# Tuning a minibinder against deoxycytidine triphosphate deaminase

The target is deoxycytidine triphosphate deaminase from Brachyspira: MILSGLEIEKNLGKDIIIEPFNRKQLNSNSYNVKLHNKLLVYKDNVLDMKKPNSVKEIIIPESGYELKPNELYLGRTLEYTNTKKFVPMIEGRSSIGRLGIFIHITAGFGDVGFAGYWTLEIFCIKPIIIYPGVEIAQLYYHTIDGEYEEYTSSKYQNNTDVQPSMLYKDFK

The starting design is a 69-residue minibinder: SFIDPSLTPAEQRAQNAEYIVLNRGFLRRMRAEVRWLERQGLAGSPRHDYVAALVEALEDAIAELEALQ

Folding the sequences together gives this model.
Amino acid sequence: MILSGLEIEKNLGKDIIIEPFNRKQLNSNSYNVKLHNKLLVYKDNVLDMKKPNSVKEIIIPESGYELKPNELYLGRTLEYTNTKKFVPMIEGRSSIGRLGIFIHITAGFGDVGFAGYWTLEIFCIKPIIIYPGVEIAQLYYHTIDGEYEEYTSSKYQNNTDVQPSMLYKDFK
Amino acid sequence: SFIDPSLTPAEQRAQNAEYIVLNRGFLRRMRAEVRWLERQGLAGSPRHDYVAALVEALEDAIAELEALQ
Repeated sequence: MILSGLEIEKNLGKDIIIEPFNRKQLNSNSYNVKLHNKLLVYKDNVLDMKKPNSVKEIIIPESGYELKPNELYLGRTLEYTNTKKFVPMIEGRSSIGRLGIFIHITAGFGDVGFAGYWTLEIFCIKPIIIYPGVEIAQLYYHTIDGEYEEYTSSKYQNNTDVQPSMLYKDFK
Repeated sequence: SFIDPSLTPAEQRAQNAEYIVLNRGFLRRMRAEVRWLERQGLAGSPRHDYVAALVEALEDAIAELEALQ
């Protein structure tokens, strides 16, 4: 079951935290989230999953930044979220999809109890100019059946900024 | 536009040929996902509408790339 926008709003300050919250970003079954101005791009031509891999930082100017097609950009939501009781999901908007912009090429599945800013995996099929503060993605919330364990400790919990892959920590 | 003035015509054709291959792969996957979501009764969900929009963008991009070759 997906929460309606009214149910998202009813849960604000309780099991759903979205900061900042602007009611104009609320849809019938989701909440639009804005793009923060910071992007990361991996510097190396070949990534090694056993390494932290170096990144280059890009600050999207108010005048816009041209994304190159078929390159991976890591961004983040402007909004902080903290979700209990529900499974938070993030997806691109249809208007963003019409511009050929992939957000989370596979799926934006969150855990119950996740707190922080969402890292966005951004990929475009045509050159496109993007702007800071654009409503680039949307949050929606699934109910969960049965007992669940809260998300308590993870590579990405309580992140304060854009996070590159932490997979290298799985190798010891 | 897929035209990059820093590339020679031969480099541009090679890059666009690569983009066609990649975008056709994306298109097959996205079309399959749209069909799967519809079978699950999820037409009109946030994911369905977004992926359906990507399918249209991919079809247009492939047509544009093919016309440039």

The site on the target combines a helix carrying Ser94, Gly97 and Arg98 with strands carrying Glu91, Phe102, Phe123 and Tyr140. Loops add Pro69 and Asn70, as well as Ile125, Lys126 and Pro127. The binder's first helix faces the Asn70 loop and the two phenylalanines, while its second runs from Tyr140 across the target helix to Lys126. All structures and effects on binding here are computed predictions, not measurements.

1. Are F2H and R47Y together a gain, a loss or a wash? A large predicted loss. In the binder's opening loop, Phe2 rests against target Ile125 and Lys126, whereas His2 meets Pro127. On the second helix, Tyr47 still touches target Glu91 but cannot form the arginine's salt bridge. Either change could be responsible, and the starting design remains the current lead.

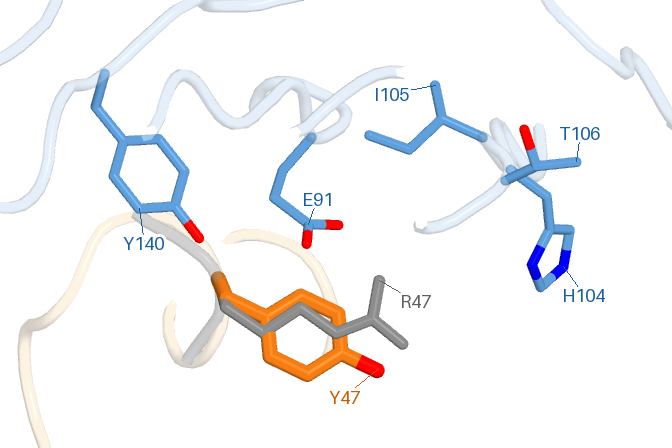
R47Y near target Glu91 and Tyr140, with the old side chain gray, the new one orange and target residues blue. Dashes in these pictures mark polar contacts in a single prediction; the text counts only contacts that most of the models share.

2. Does Y19W favor or disfavor binding? It is predicted to do neither. On the first helix, tryptophan covers target Pro69 and Asn70 as tyrosine does, suggesting that either aromatic ring suits this loop. Binder Ala61 also picks up target Lys126, with no evident benefit. The substitution is not kept.

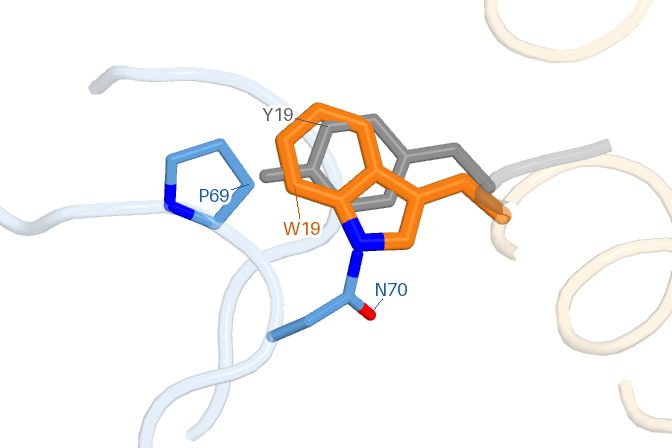
Y19W beside target Pro69 and Asn70.

3. Say we build in Y19V, F26M and A53L: what happens to binding? The prediction is a large loss. In the current lead, Tyr19 lies against target Pro69 and Asn70, Phe26 against Phe102 and Phe123, and Ala53 against Ser94, Gly97 and Arg98. The new design cannot be placed reliably, so its contacts are unknown. Removing aromatic rings and crowding the target helix are both plausible causes.

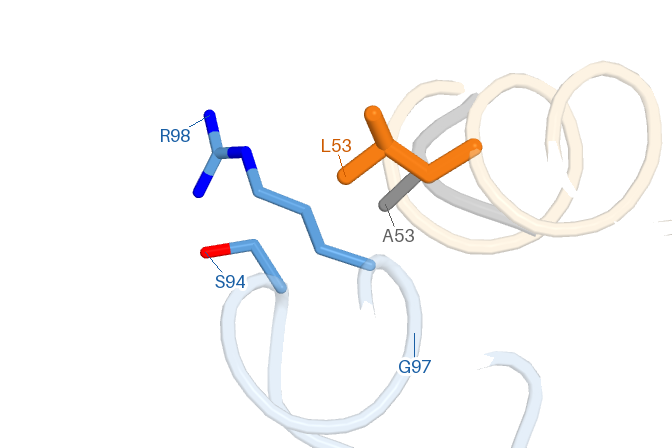
A53L with target Ser94, Gly97 and Arg98.

4. A quick check on N23E, F26K and L54Y: gain, loss or wash? A large computed loss. Originally, binder Asn23 grazes target Ile125, Phe26 meets the target's two phenylalanines, and Leu54 fits against Gly97, Gly100 and Phe102. No dependable arrangement emerges after the substitutions. New charges facing hydrophobic surface may be costly, as may a bulky ring against the target's glycines.

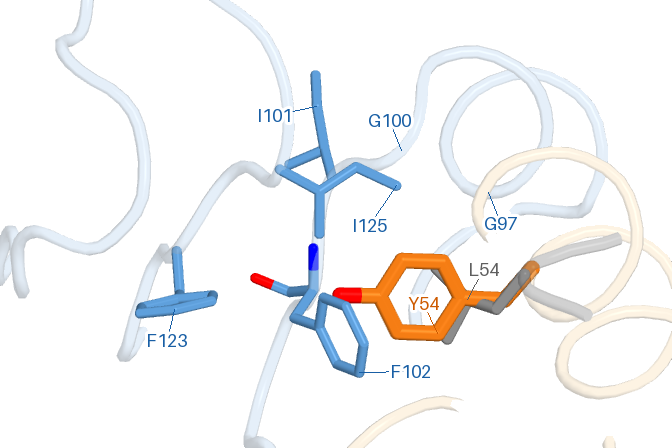
L54Y laid onto the earlier design's pose, near target Gly97, Gly100 and Phe102.

5. Do P46I, A53L and E64W help or hinder binding? They are predicted to hinder it greatly, and the binder's placement becomes uncertain. The substitutions replace the proline touching target Tyr140, enlarge the alanine facing the target helix, and remove the charge paired with target Lys126. A53L also appears in design 3, but neither design separates its effect from the others.

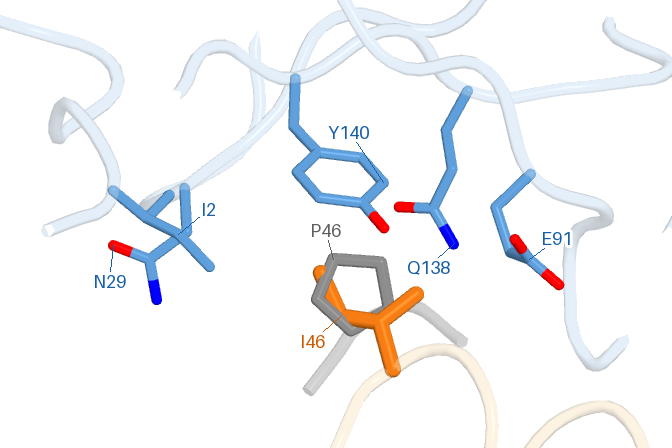
P46I near target Asn29, Gln138 and Tyr140.

6. Suppose we introduce Y19W, L22M and N23Y: gain, loss or no real change? A predicted gain. Binder Asn23 only brushes target Ile125, but Tyr23 lies against it and hydrogen bonds to its backbone and to Asn70. Trp19 keeps target Pro69 but not Asn70, Met22 skims Asn70 as leucine did, and Phe26 loses target Phe102. Tyrosine's ring and hydroxyl seem well matched to this mixed surface, though the gain belongs to the three substitutions together. All pass into the current lead.

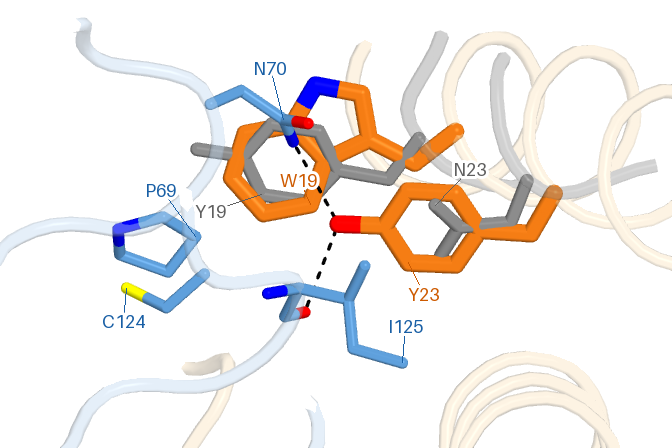
N23Y and Y19W with target Pro69, Asn70 and Ile125.

7. Do I3E and A61V add up to a gain, a loss or a wash? A computed gain, and both are carried forward. Binder position 3, in the opening loop, has no lasting target contact before or after. Late in the second helix, Val61 reaches target Ile125 and Lys126, where alanine reaches only Ile125. Fuller packing is a reasonable explanation, but a contribution from the new glutamate cannot be excluded.

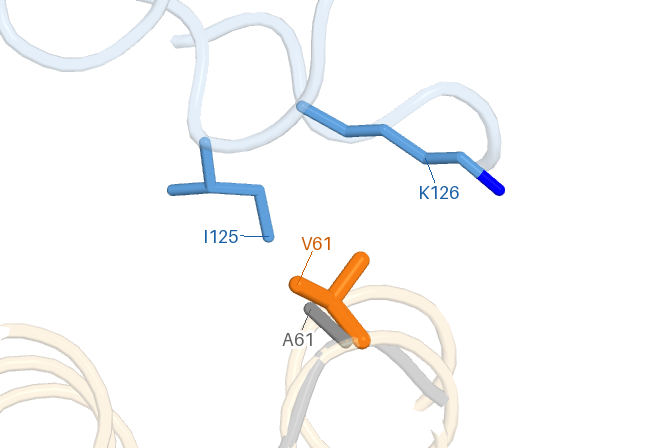
A61V beside target Ile125 and Lys126.

8. Does M22R work for or against binding? For it, according to the prediction. Binder Met22, on the first helix, makes only glancing contact with target Asn70, while arginine settles against it and forms a hydrogen bond. A long side chain with a polar tip probably suits that amide better than a hydrophobic one. As the only substitution, Arg22 earns the credit and joins the current lead.

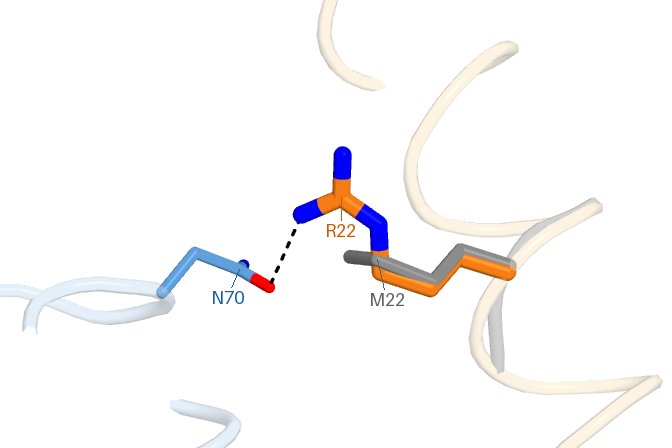
M22R beside target Asn70.

9. Say we engineer in Y23L, Y50L and L54Y: how does binding respond? With a large predicted loss. Leu23 keeps target Ile125 but gives up the hydrogen bonds to its backbone and to Asn70. On the second helix, Leu50 touches target Glu91, Gly92 and Arg93, without tyrosine's bonds to the backbone of Ile101 and Ile103. Tyr54 retains target Gly97 and Phe102 but loses Gly100. The missing hydroxyls at 23 and 50 may matter, and a new bond from binder Trp19 to the target's Ile125 backbone does not rescue the design.

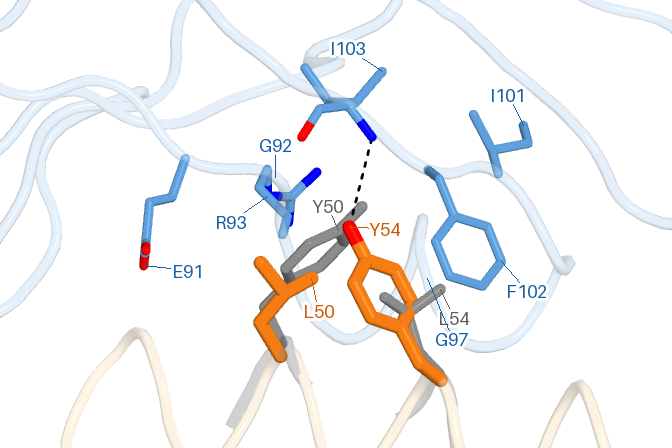
Y50L and L54Y among target Glu91, Gly97, Ile101, Phe102 and Ile103.

10. Gain, loss or wash for R22T with F26V? A large loss is expected. The shorter Thr22 has no stable hold on the target, so the hydrogen bond to Asn70 disappears. Val26 touches target Phe102 in place of Phe123, and binder Met30 also gains Phe102. Losing the arginine's reach fits the lesson of design 8, although losing the ring at 26 could also hurt.

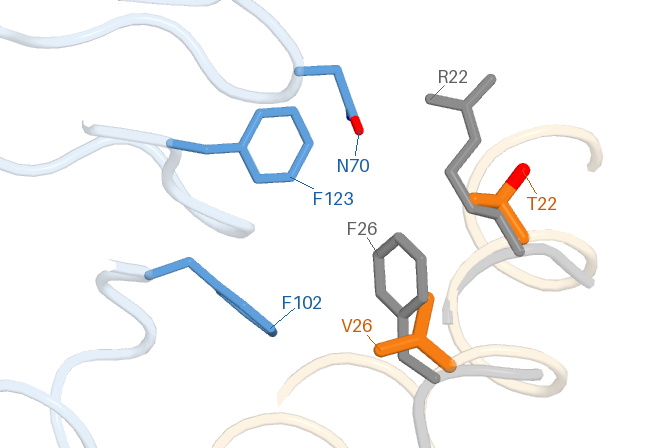
F26V and R22T with target Asn70, Phe102 and Phe123.

11. Do W19Y, A53G and V61A favor or disfavor binding? They disfavor it in the prediction. Tyr19 keeps target Asn70 but loses Pro69, Gly53 scarcely meets the target helix, and Ala61 loses target Lys126 and only grazes Ile125. Every side chain shrinks, so thinner packing is a likely cause, despite a new backbone hydrogen bond between binder Leu54 and target Gly97.

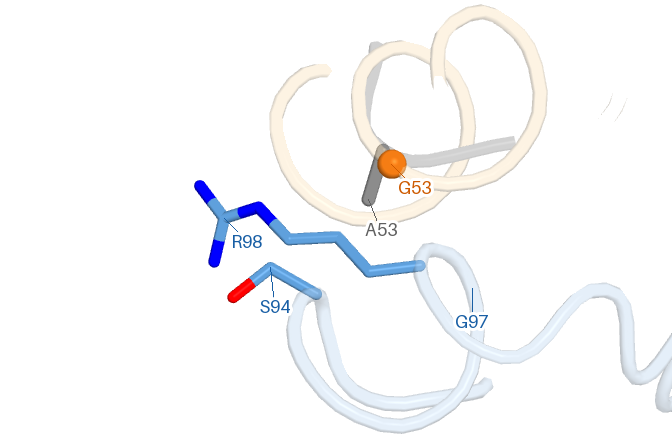
A53G with target Ser94, Gly97 and Arg98.

12. If we put in S1G, Y23F and G25A, does binding change? Predicted binding falls sharply. Binder position 1 still just brushes target Pro127, and position 25 still has no steady partner. Phe23 stays against target Ile125 but loses Asn70 and, lacking a hydroxyl, the hydrogen bonds to both residues. That is the clearest structural difference, though the other substitutions are not ruled out.

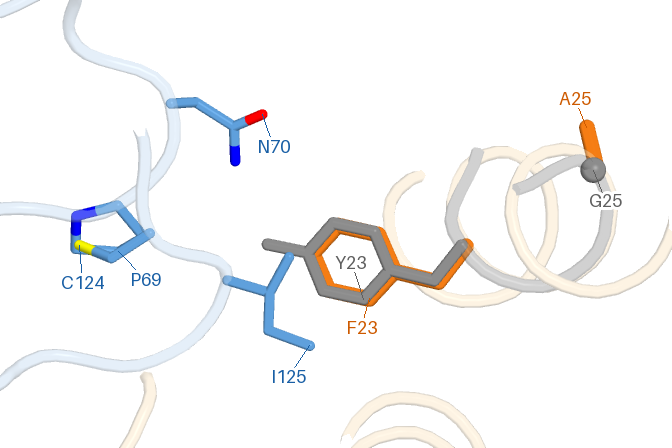
Y23F and G25A with target Pro69, Asn70 and Ile125.

13. A quick check on A53V alone: gain, loss or wash? A predicted loss. Valine touches the same target residues as alanine: Ser94, Gly97 and Arg98. Nearby, however, binder Ala57 loses target Arg98, while Tyr50 gains target Glu91 and Leu58 gains target Phe102. The branched side chain may nudge the second helix out of a close fit, and valine is also less comfortable in helices than alanine.

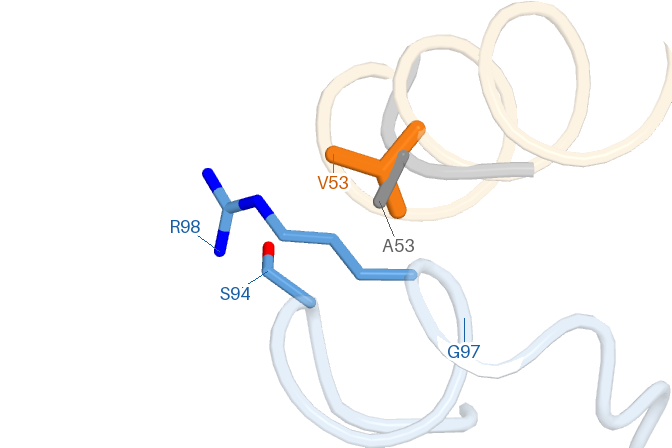
A53V with target Ser94, Gly97 and Arg98.

14. Do Y23F and A53G help or hinder binding? They are computed to hinder it greatly. Phe23 again retains target Ile125 without the tyrosine's hydrogen bonds. Gly53 gives up most contact with the target helix, although binder Leu54 gains a backbone bond to Gly97. Both designs containing Y23F suffer large losses, which points toward the hydroxyl without testing it alone.

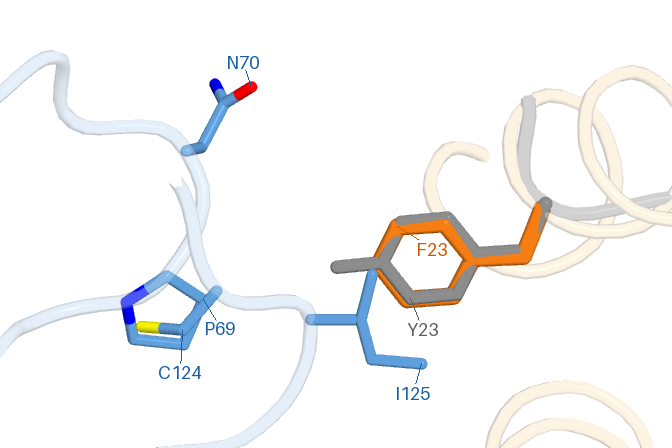
Y23F near target Asn70, Cys124 and Ile125.

15. Say we make R47Q, L54F and E56R on the second helix: gain, loss or no real change? A predicted loss. Gln47 touches target Glu91 without a salt bridge, and Arg56 replaces glutamate's salt bridge to target Arg98 with a nearby like charge. Phe54 keeps leucine's contacts and adds target Ile101 and Ile125, while binder Trp19 loses Asn70. Poorer charge pairing may outweigh the extra packing, but the phenylalanine's own effect is unknown.

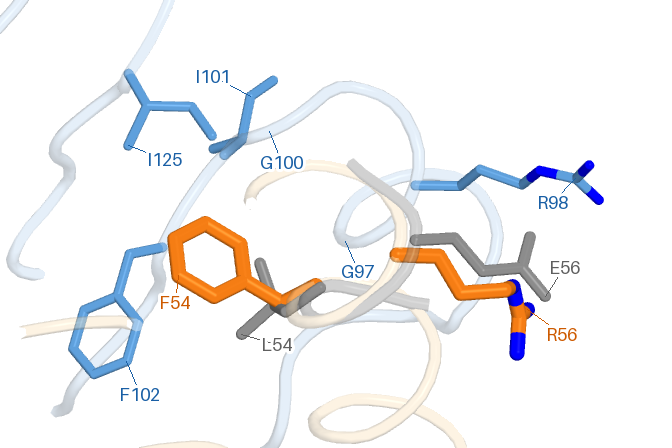
L54F and E56R with target Gly97, Arg98, Phe102 and Ile125.

The best overall is design 8, which is predicted to bind far better than the start and differs from it by I3E, Y19W, L22R, N23Y and A61V.

Its sequence is: SFEDPSLTPAEQRAQNAEWIVRYRGFLRRMRAEVRWLERQGLAGSPRHDYVAALVEALEDVIAELEALQ

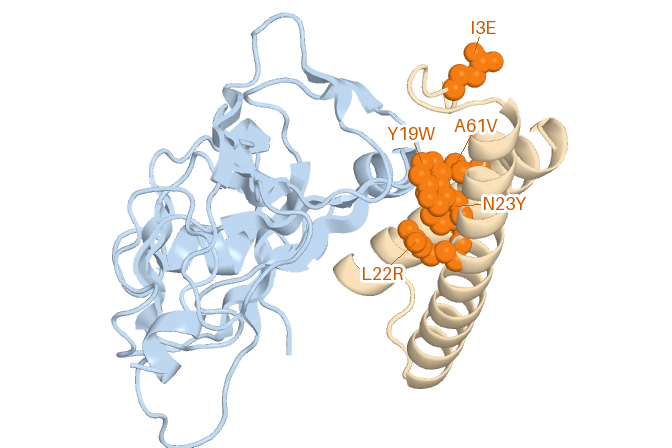
The whole final complex, with the target pale blue, the binder pale orange and side chains that differ from the start as orange spheres.

On the binder's first helix, the predictions favor long or aromatic side chains that engage the target's loops. Arg22 hydrogen bonds to target Asn70 and has the most direct support, while Tyr23 links Asn70 with the Ile125 backbone. An aromatic residue at binder position 19 covers the target's Pro69 loop, and Phe26 meets target Phe123.

On the second helix, they favor a close fit and complementary charges. Alanine suits position 53 against the target helix, with Leu54 beside it, Tyr50 bonding to the backbone of target Ile101 and Ile103, and Val61 covering target Ile125 and Lys126. Binder Arg47, Glu56 and Glu64 pair with target Glu91, Arg98 and Lys126, respectively.

The predictions argue against enlarging binder Ala53. With less certainty, because these substitutions come in groups, they also argue against glycine at 53, tyrosine at 54, replacing Phe26, removing the hydroxyls at 23 and 50, and breaking the salt bridges.